# Reshaping a minibinder for holo-[acyl-carrier-protein] synthase

The surface that this 80-residue minibinder covered on bacterial holo-[acyl-carrier-protein] synthase had a hydrophobic center, bordered by arginines, an acidic patch and a glycine-rich loop. Nothing was tested at the bench: all structures and effects on binding came from a model.

Target sequence: MIIGIGTDLVELARIEQICARQGEAFAKRLLAEAEWSDYQACFSHPAQQVKFLAKRWAFKEAVAKALGTGIAQGISFKQLMLTHDSLGKPGVALSGEAAVRAEKLAIDDWQVSISDERHYAVAFVIGQRIIYRDR

Starting binder: MSEFSPAQQAILAEIVEAFRPLLERAIRRGAPNSELDQIASFFEFEQNGRLRERGEDQDFRLEVFVVLNEVLEELKRQRQ

Co-folded model of the target and the binder:
Amino acid sequence: MIIGIGTDLVELARIEQICARQGEAFAKRLLAEAEWSDYQACFSHPAQQVKFLAKRWAFKEAVAKALGTGIAQGISFKQLMLTHDSLGKPGVALSGEAAVRAEKLAIDDWQVSISDERHYAVAFVIGQRIIYRDR
Amino acid sequence: MSEFSPAQQAILAEIVEAFRPLLERAIRRGAPNSELDQIASFFEFEQNGRLRERGEDQDFRLEVFVVLNEVLEELKRQRQ
């Protein structure tokens, strides 16, 4: 059962301009501590850093939309983490108020797709309640 | 160019004018930088929610996030 859907687009050029303006300050406010090591792996590749941050911004906005609030009402960027399993499949890890809201909505699973192109990063997420088999 | 409208610039100025004293008051009470981060996060999601309800697009909401982060980092630097 689909409970919520979120999508978001962001321009890579906009994120590049922000990085030029603020250095690492943007990433420090956007990323949870657990996400920082993945970001650091991009330090020697500025174009990859821009794509990384753009995908995280779009992802976090999309998850927040799927929760029904956007970034509002106690839902903040650091509570919304992109995960990958051993096969590289993307997923969602929530903390704080975001986790509380997902539980209230009965969201127990997520589907995530993230892409980037020359000019944009896009995230699409589905928060769902798994209807267990029993049949 | 990414020039925001006069109305948007006025909104941004009002947001900064509300934000800075919150941090300055916390600094005067001796709050650690981790508490300043928490204050900023609360303020940011409150403003982002209001801006979304007003119909402000992502580009302006992103600029607000960026400017508030600049104020936060400035005040952290000044307390050295």
């Amino acid at each position: 059962m689909i409970i919520g859907i979120g999508t978001d687009l962001v321009e890579l050029a906009r994120i590049e301009q922000i990085c030029a303006r603020q250095g690492e300050a943007f990433a420090k406010r956007l990323l949870a501590e657990a996400e920082w090591s993945d970001y650091q792996a991009c330090f020697s590749h500025p174009a990859q850093q821009v794509k990384f941050l753009a995908k995280r911004w779009a992802f976090k906005e999309a998850v927040a939309k799927a929760l029904g609030t956007g970034i509002a009402q106690g839902i903040s960027f650091k509570q919304l983490m992109l995960t990958h399993d051993s096969l590289g499949k993307p997923g969602v890890a929530l903390s704080g108020e975001a986790a509380v809201r997902a539980e209230k909505l009965a969201i127990d699973d997520w589907q995530v797709s993230i892409s980037d192109e020359r000019h944009y990063a896009v995230a699409f997420v589905i928060g769902q309640r798994i209807i267990y088999r029993d049949r | 160019m990414s020039e925001f409208s006069p109305a948007q610039q006025a909104i941004l100025a009002e947001i900064v004018e509300a934000f800075r004293p919150l941090l300055e008051r916390a600094i005067r009470r001796g709050a650690p930088n981790s508490e300043l981060d928490q204050i900023a996060s609360f303020f940011e999601f409150e403003q982002n929610g209001r801006l979304r309800e007003r119909g402000e697009d992502q580009d302006f909401r992103l600029e607000v996030f960026v400017v508030l982060n600049e104020v936060l980092e400035e005040l952290k630097r000044q307390r050295q």

Each candidate was built from the best design so far and compared with it. Target residues are labeled as such; all others belong to the binder, which made its contacts through helices 2 and 3.

## The charged rim

The first candidate carried Ser41Asp in helix 2, where the serine had hydrogen-bonded to target Arg29. It came out ahead in the prediction and was kept. Asp41 formed a salt bridge with that arginine, and Leu72 settled against it too. A carboxylate probably suited the positive charge better than a neutral hydroxyl did.

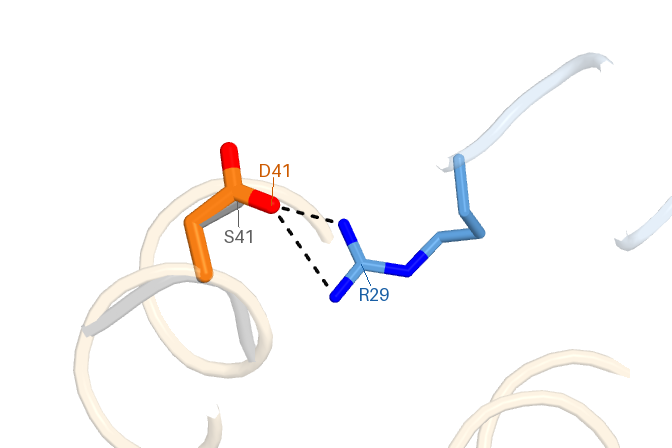
Ser41Asp beside target Arg29, with the old side chain gray, the new one orange and the target blue. In every panel, a dashed line is a polar contact in that particular model; the text goes by what most predictions agree on, which may be fewer bonds.

Next came Ser2Ile, Glu44Gln, Gln58Thr and Glu70Asp. Ser2 had no lasting contact, Gln58 hydrogen-bonded to the backbone of target Leu9, and Glu44 and Glu70 paired with target Arg29 and Arg21, respectively. The prediction was about level, so nothing was adopted. Gln44 lost its salt bridge, while Thr58 and Asp70 gained hydrogen bonds to target Asp8 and Gln22, perhaps offsetting that loss.

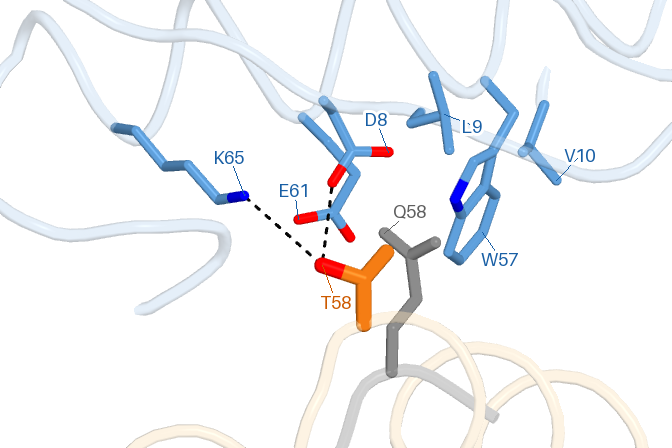
Gln58Thr near target Asp8, Leu9 and Trp57.

## The hydrophobic center and neighboring loop

Leu62Arg, Phe65Gly and Glu70Ala altered helix 3. Leu62 and Phe65 had both rested on target Phe26 and Trp57, while Glu70 paired with target Arg21. This candidate fell far behind, and the model could not place it reliably. Putting a charge into a nonpolar patch, removing a ring and breaking a salt bridge could each have contributed.

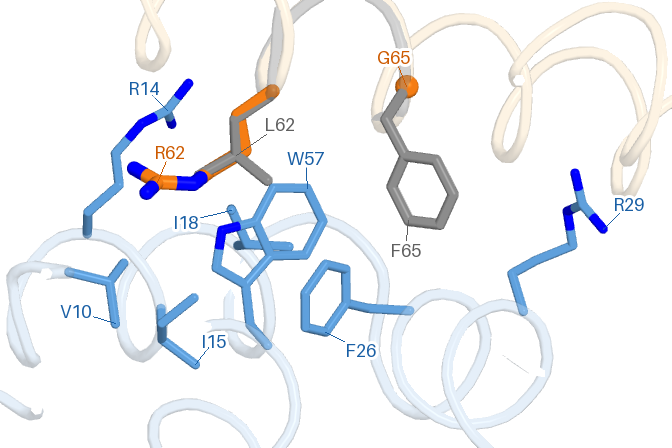
Phe65Gly and Leu62Arg, overlaid on the earlier pose, near target Ile18, Phe26 and Trp57.

Another candidate combined Ala40Arg, Phe45Arg, Leu62Ile and Glu63Asp. Ala40 had grazed target Arg29, Phe45 covered the target loop from Ile71 to Gly74, Leu62 sat in the center, and Glu63 bridged target Arg14 and Arg21. The prediction put it far behind, with no dependable placement. Extra arginines may have been unwelcome on an arginine-rich surface, though no mutation was isolated.

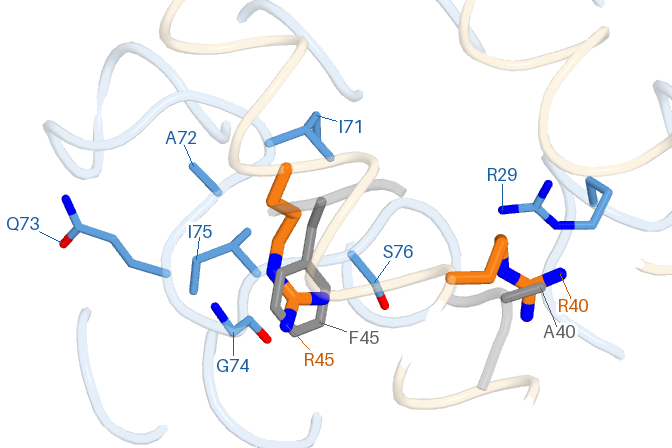
Phe45Arg and Ala40Arg with target Arg29 and Ile71 to Ser76.

## The acidic patch and its surroundings

Asp37Glu, Phe42Val and Gln58Glu arrived together. Asp37 had brushed target Arg29, Phe42 had no regular partner, and Gln58 hydrogen-bonded to target Leu9. The trio came out ahead and was carried forward. Glu37 and Val42 added no contacts, while Glu58 hydrogen-bonded to target Trp57 but sat near the like charges of target Asp8 and Glu61. These contacts did not explain the gain.

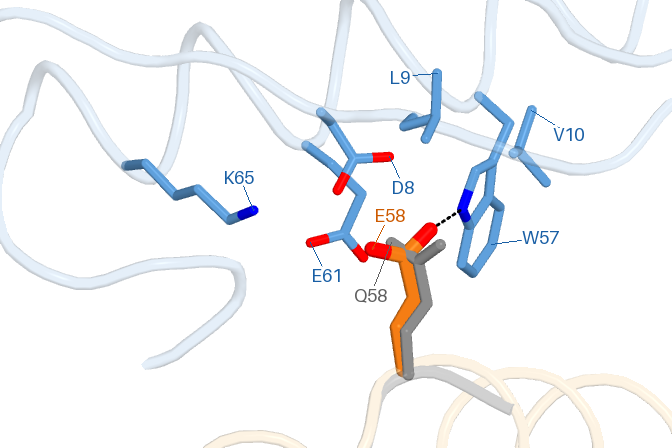
Gln58Glu among target Asp8, Trp57 and Glu61.

Ala40Asp, Asp41Ser, Phe45Leu and Glu58Met changed two neighbors of target Arg29, the ring on the target loop and the partner of target Trp57. The result trailed by a wide margin. Asp40 took up a salt bridge to target Arg29, Leu45 still met the loop and Met58 lay against target Trp57, but Asp59 lost target Arg14. Reversing the earlier gain at position 41 plausibly accounted for part of the drop.

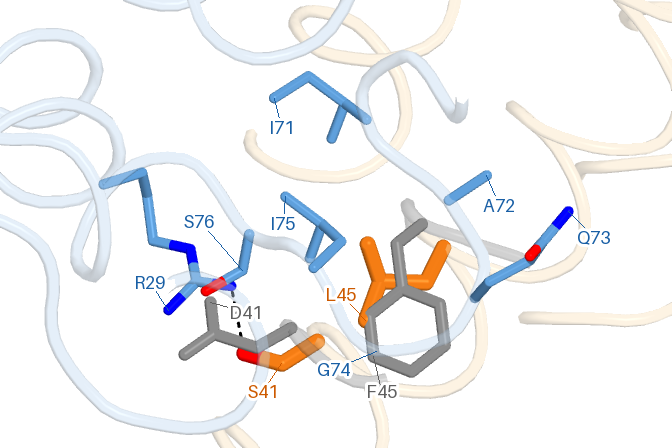
Phe45Leu and Asp41Ser with target Arg29 and Ile71 to Ser76.

The next set was Arg52His, Asp59Met and Val67Leu. Arg52 had hydrogen-bonded to the backbone of target Thr69, Asp59 paired with target Arg14, and Val67 skimmed target Arg21. It landed far behind in the prediction. Neither His52 nor Met59 replaced the polar link it removed, and Phe45 shifted along the loop, so several losses may have added up.

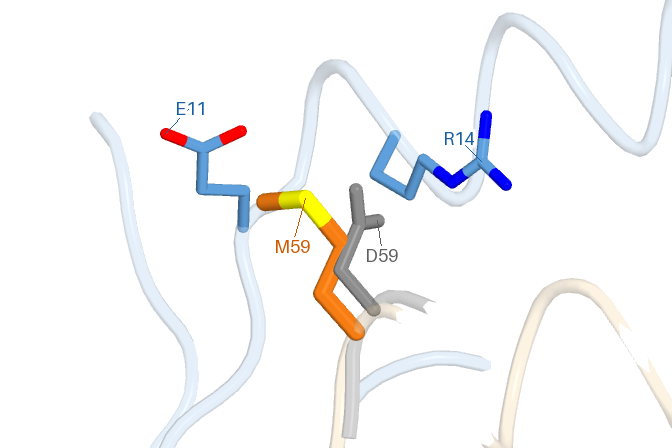
Asp59Met beside target Glu11 and Arg14.

Phe4Tyr, Glu37Ala, Glu58Trp and Val66Gln followed. The first two positions had made only glancing contact, whereas Glu58 bonded to target Trp57 and Val66 leaned on target Ile18 and Arg21. This candidate finished far behind, its position on the target uncertain. A bulky tryptophan or a polar group at the hydrophobic edge could have disturbed the fit.

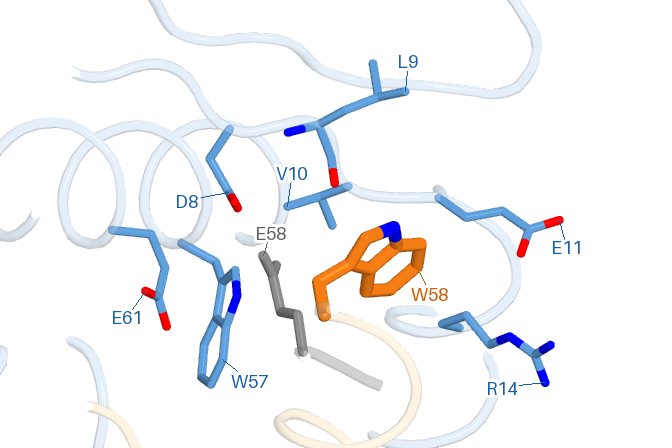
Glu58Trp near target Asp8, Trp57 and Glu61.

## The edges of the interface

Leu72Thr alone changed the helix 3 residue lying against target Arg29. It came out behind in the prediction. Thr72 made no sustained contact, probably because it was too short to reach the nonpolar stem of the arginine.

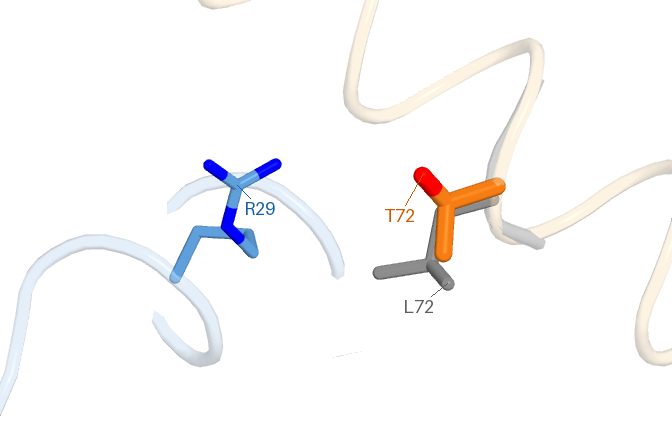
Leu72Thr beside target Arg29.

Met1Gly, Asp59Asn and Glu70Asp replaced a lightly touching terminal residue and the salt-bridge partners of target Arg14 and Arg21. The prediction hardly moved, and the best design so far stayed. Asn59 hydrogen-bonded to target Arg14, while Asp70 kept its bridge and added target Gln22. Leu72 slipped off target Arg29, suggesting that this contact was not indispensable.

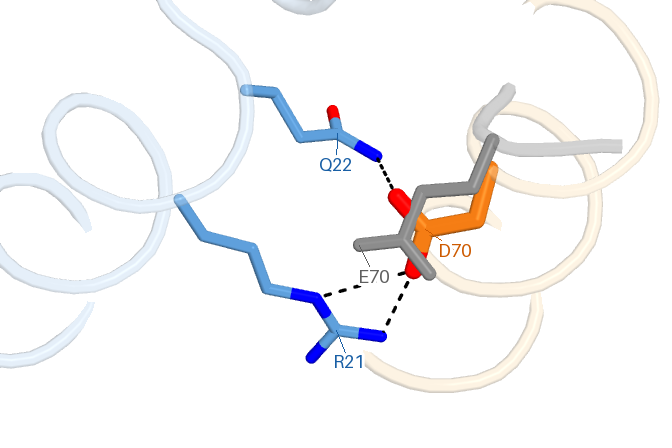
Glu70Asp with target Arg21 and Gln22.

Met1Pro, Asn48Met, Glu58Thr and Glu70Asp were then combined. Met1 had grazed target Arg14 and Gln17, Asn48 bonded to the backbone of target Ile71, and the glutamates engaged target Trp57 and Arg21. The model placed this candidate behind. Pro1 met target Gln17, Met48 lay on target Ile71, Thr58 bonded to target Asp8, and Asp70 reached target Gln22. No clear cause emerged from these exchanges.

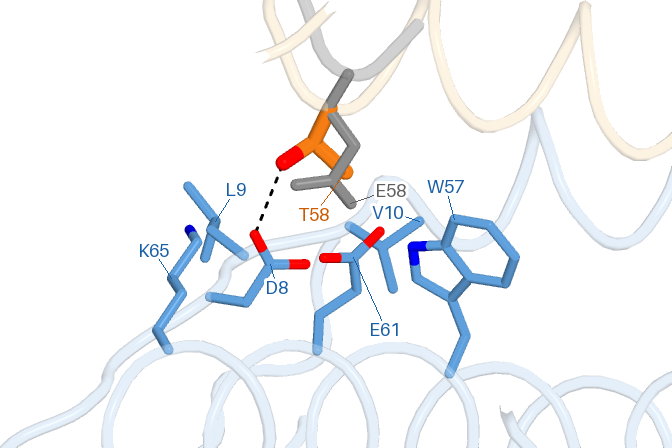
Glu58Thr near target Asp8, Trp57 and Lys65.

## The aromatic residues and their neighbors

Phe45Ser, Glu58Ile and Phe65Asp replaced the ring on the loop, the hydrogen-bond partner of target Trp57 and the ring in the center. The candidate dropped far behind. Ser45 hydrogen-bonded to the loop backbone and Ile58 touched target Trp57, but Asp65 scarcely reached target Phe77. The new polar bonds apparently could not make up for lost aromatic packing.

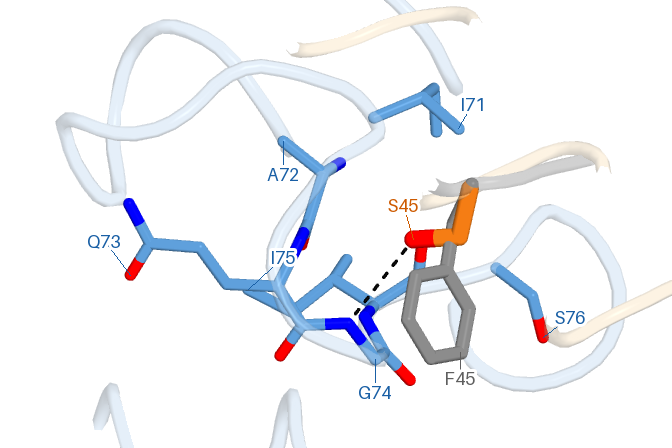
Phe45Ser against target Ile71 to Ser76.

Arg61Lys, Leu62Phe and Leu72Gln affected a salt bridge to target Glu61, the central leucine and the contact with target Arg29. Together they came out far behind. Lys61 kept the bridge, Phe62 spread onto target Arg14 and Ile15, and Gln72 nearly lost contact. Crowding by the ring may have compounded the loss of Leu72.

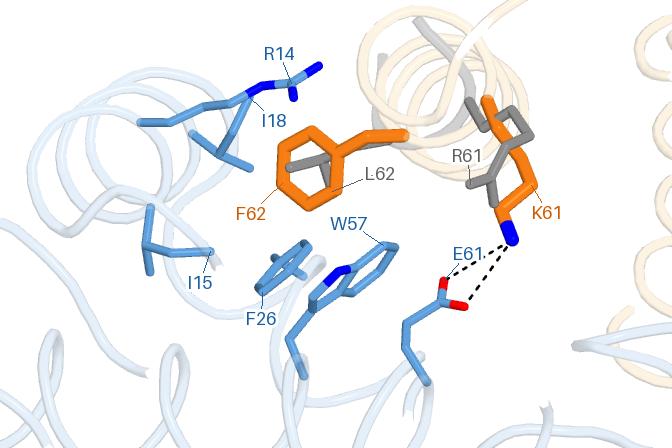
Leu62Phe and Arg61Lys near target Ile18, Trp57 and Glu61.

Leu62Asp changed only the leucine nestled against target Ile18, Phe26 and Trp57. That left the candidate far behind in the prediction, without a trustworthy placement. The likely cost was stripping water from a carboxylate among nonpolar neighbors while giving up the leucine's packing.

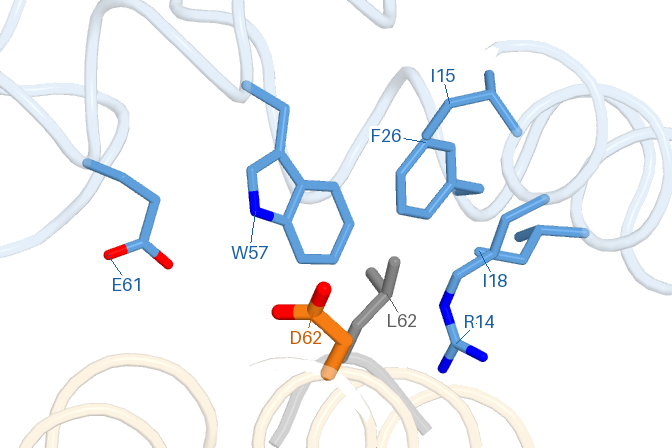
Leu62Asp with target Ile18, Phe26 and Trp57.

Ala40Asp, Phe45Glu and Leu62Tyr revisited the alanine near target Arg29, the ring on the loop and the central leucine. The prediction put them far behind. Asp40 paired with target Arg29, Glu45 bonded to the loop backbone and Tyr62 to target Trp57, but Glu63 lost target Arg14. Polar groups again seemed poor substitutes at hydrophobic positions.

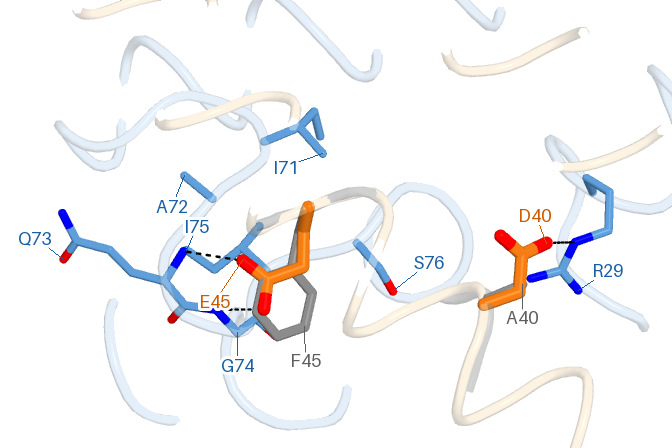
Phe45Glu and Ala40Asp with target Arg29 and Ile71 to Ser76.

## The polar flanks of both helices

Asn69Trp replaced a helix 3 residue that had hydrogen-bonded to target Gln22 and Arg29. It came out far behind. Trp69 lay on target Ala25 and Arg29 and bonded to the alanine's backbone, but the original bonds and Leu72's contact disappeared. This site probably suited a compact polar side chain.

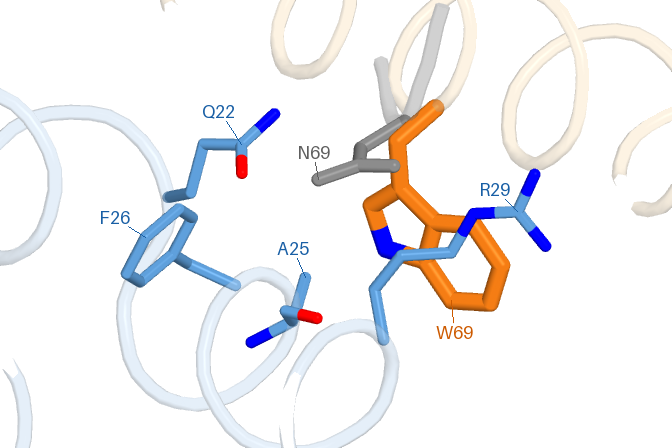
Asn69Trp among target Gln22, Ala25 and Arg29.

Ser2Ile, Asn48Met, Gly49Thr and Glu70Asp made up another candidate. Ser2 had lacked a stable partner, Asn48 bonded to target Ile71, Gly49 brushed the same loop, and Glu70 paired with target Arg21. It moved ahead in the prediction and was kept. Ile2 rested on target Arg14, Met48 on target Phe77, and Thr49 grazed target Gly70. Asp70 added target Gln22, and Asp41 gained a salt bridge to target Lys78. All but Gly49Thr had appeared in level or trailing candidates, so the benefit may have depended on the combination.

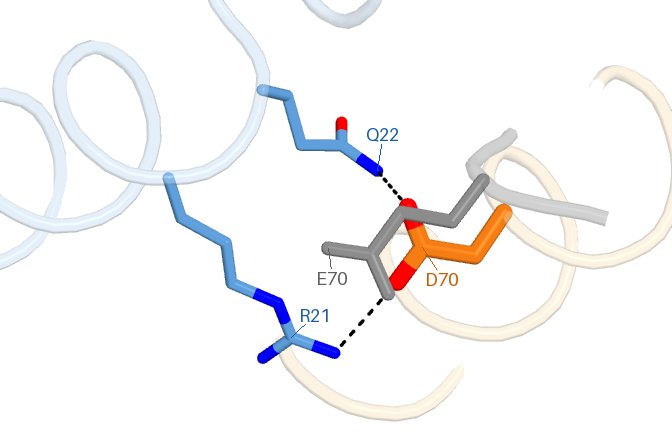
Glu70Asp beside target Arg21 and Gln22.

## The whole interface

That candidate was the overall best, far ahead of the start in the prediction. It carried Ser2Ile, Asp37Glu, Ser41Asp, Phe42Val, Asn48Met, Gly49Thr, Gln58Glu and Glu70Asp.

Final binder: MIEFSPAQQAILAEIVEAFRPLLERAIRRGAPNSELEQIADVFEFEQMTRLRERGEDEDFRLEVFVVLNDVLEELKRQRQ

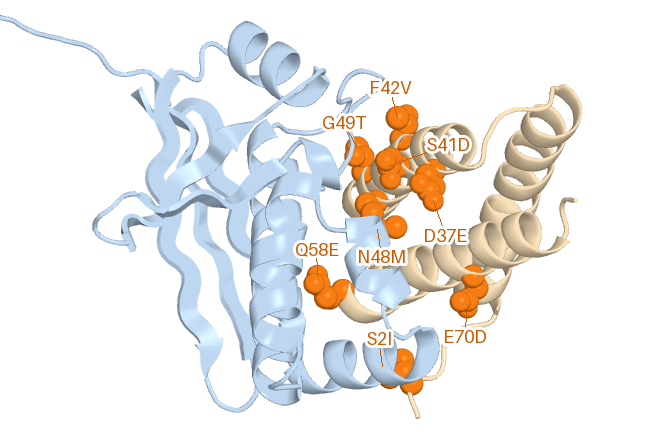
The final complex, with the target pale blue, the binder pale orange and side chains that differ from the start as orange spheres.

The predictions favored a hydrophobic core: Leu62 and Phe65 on target Phe26 and Trp57, Val66 on target Ile18, and Phe45, which ended up against target Ala64, Ile75 to Phe77 and Leu80. Of these, only Leu62 was mutated alone, so the evidence for the others was less direct.

Around that core, they favored acids facing the target's arginines, most clearly Asp41, with Glu44, Glu63 and Asp70 in similar roles. Compact, polar Asn69 and nonpolar Leu72 completed the surroundings of target Arg29. The changes to avoid were charged or polar groups in the core, bulky rings at positions 62 and 69, and trading hydrophobic packing for extra hydrogen bonds.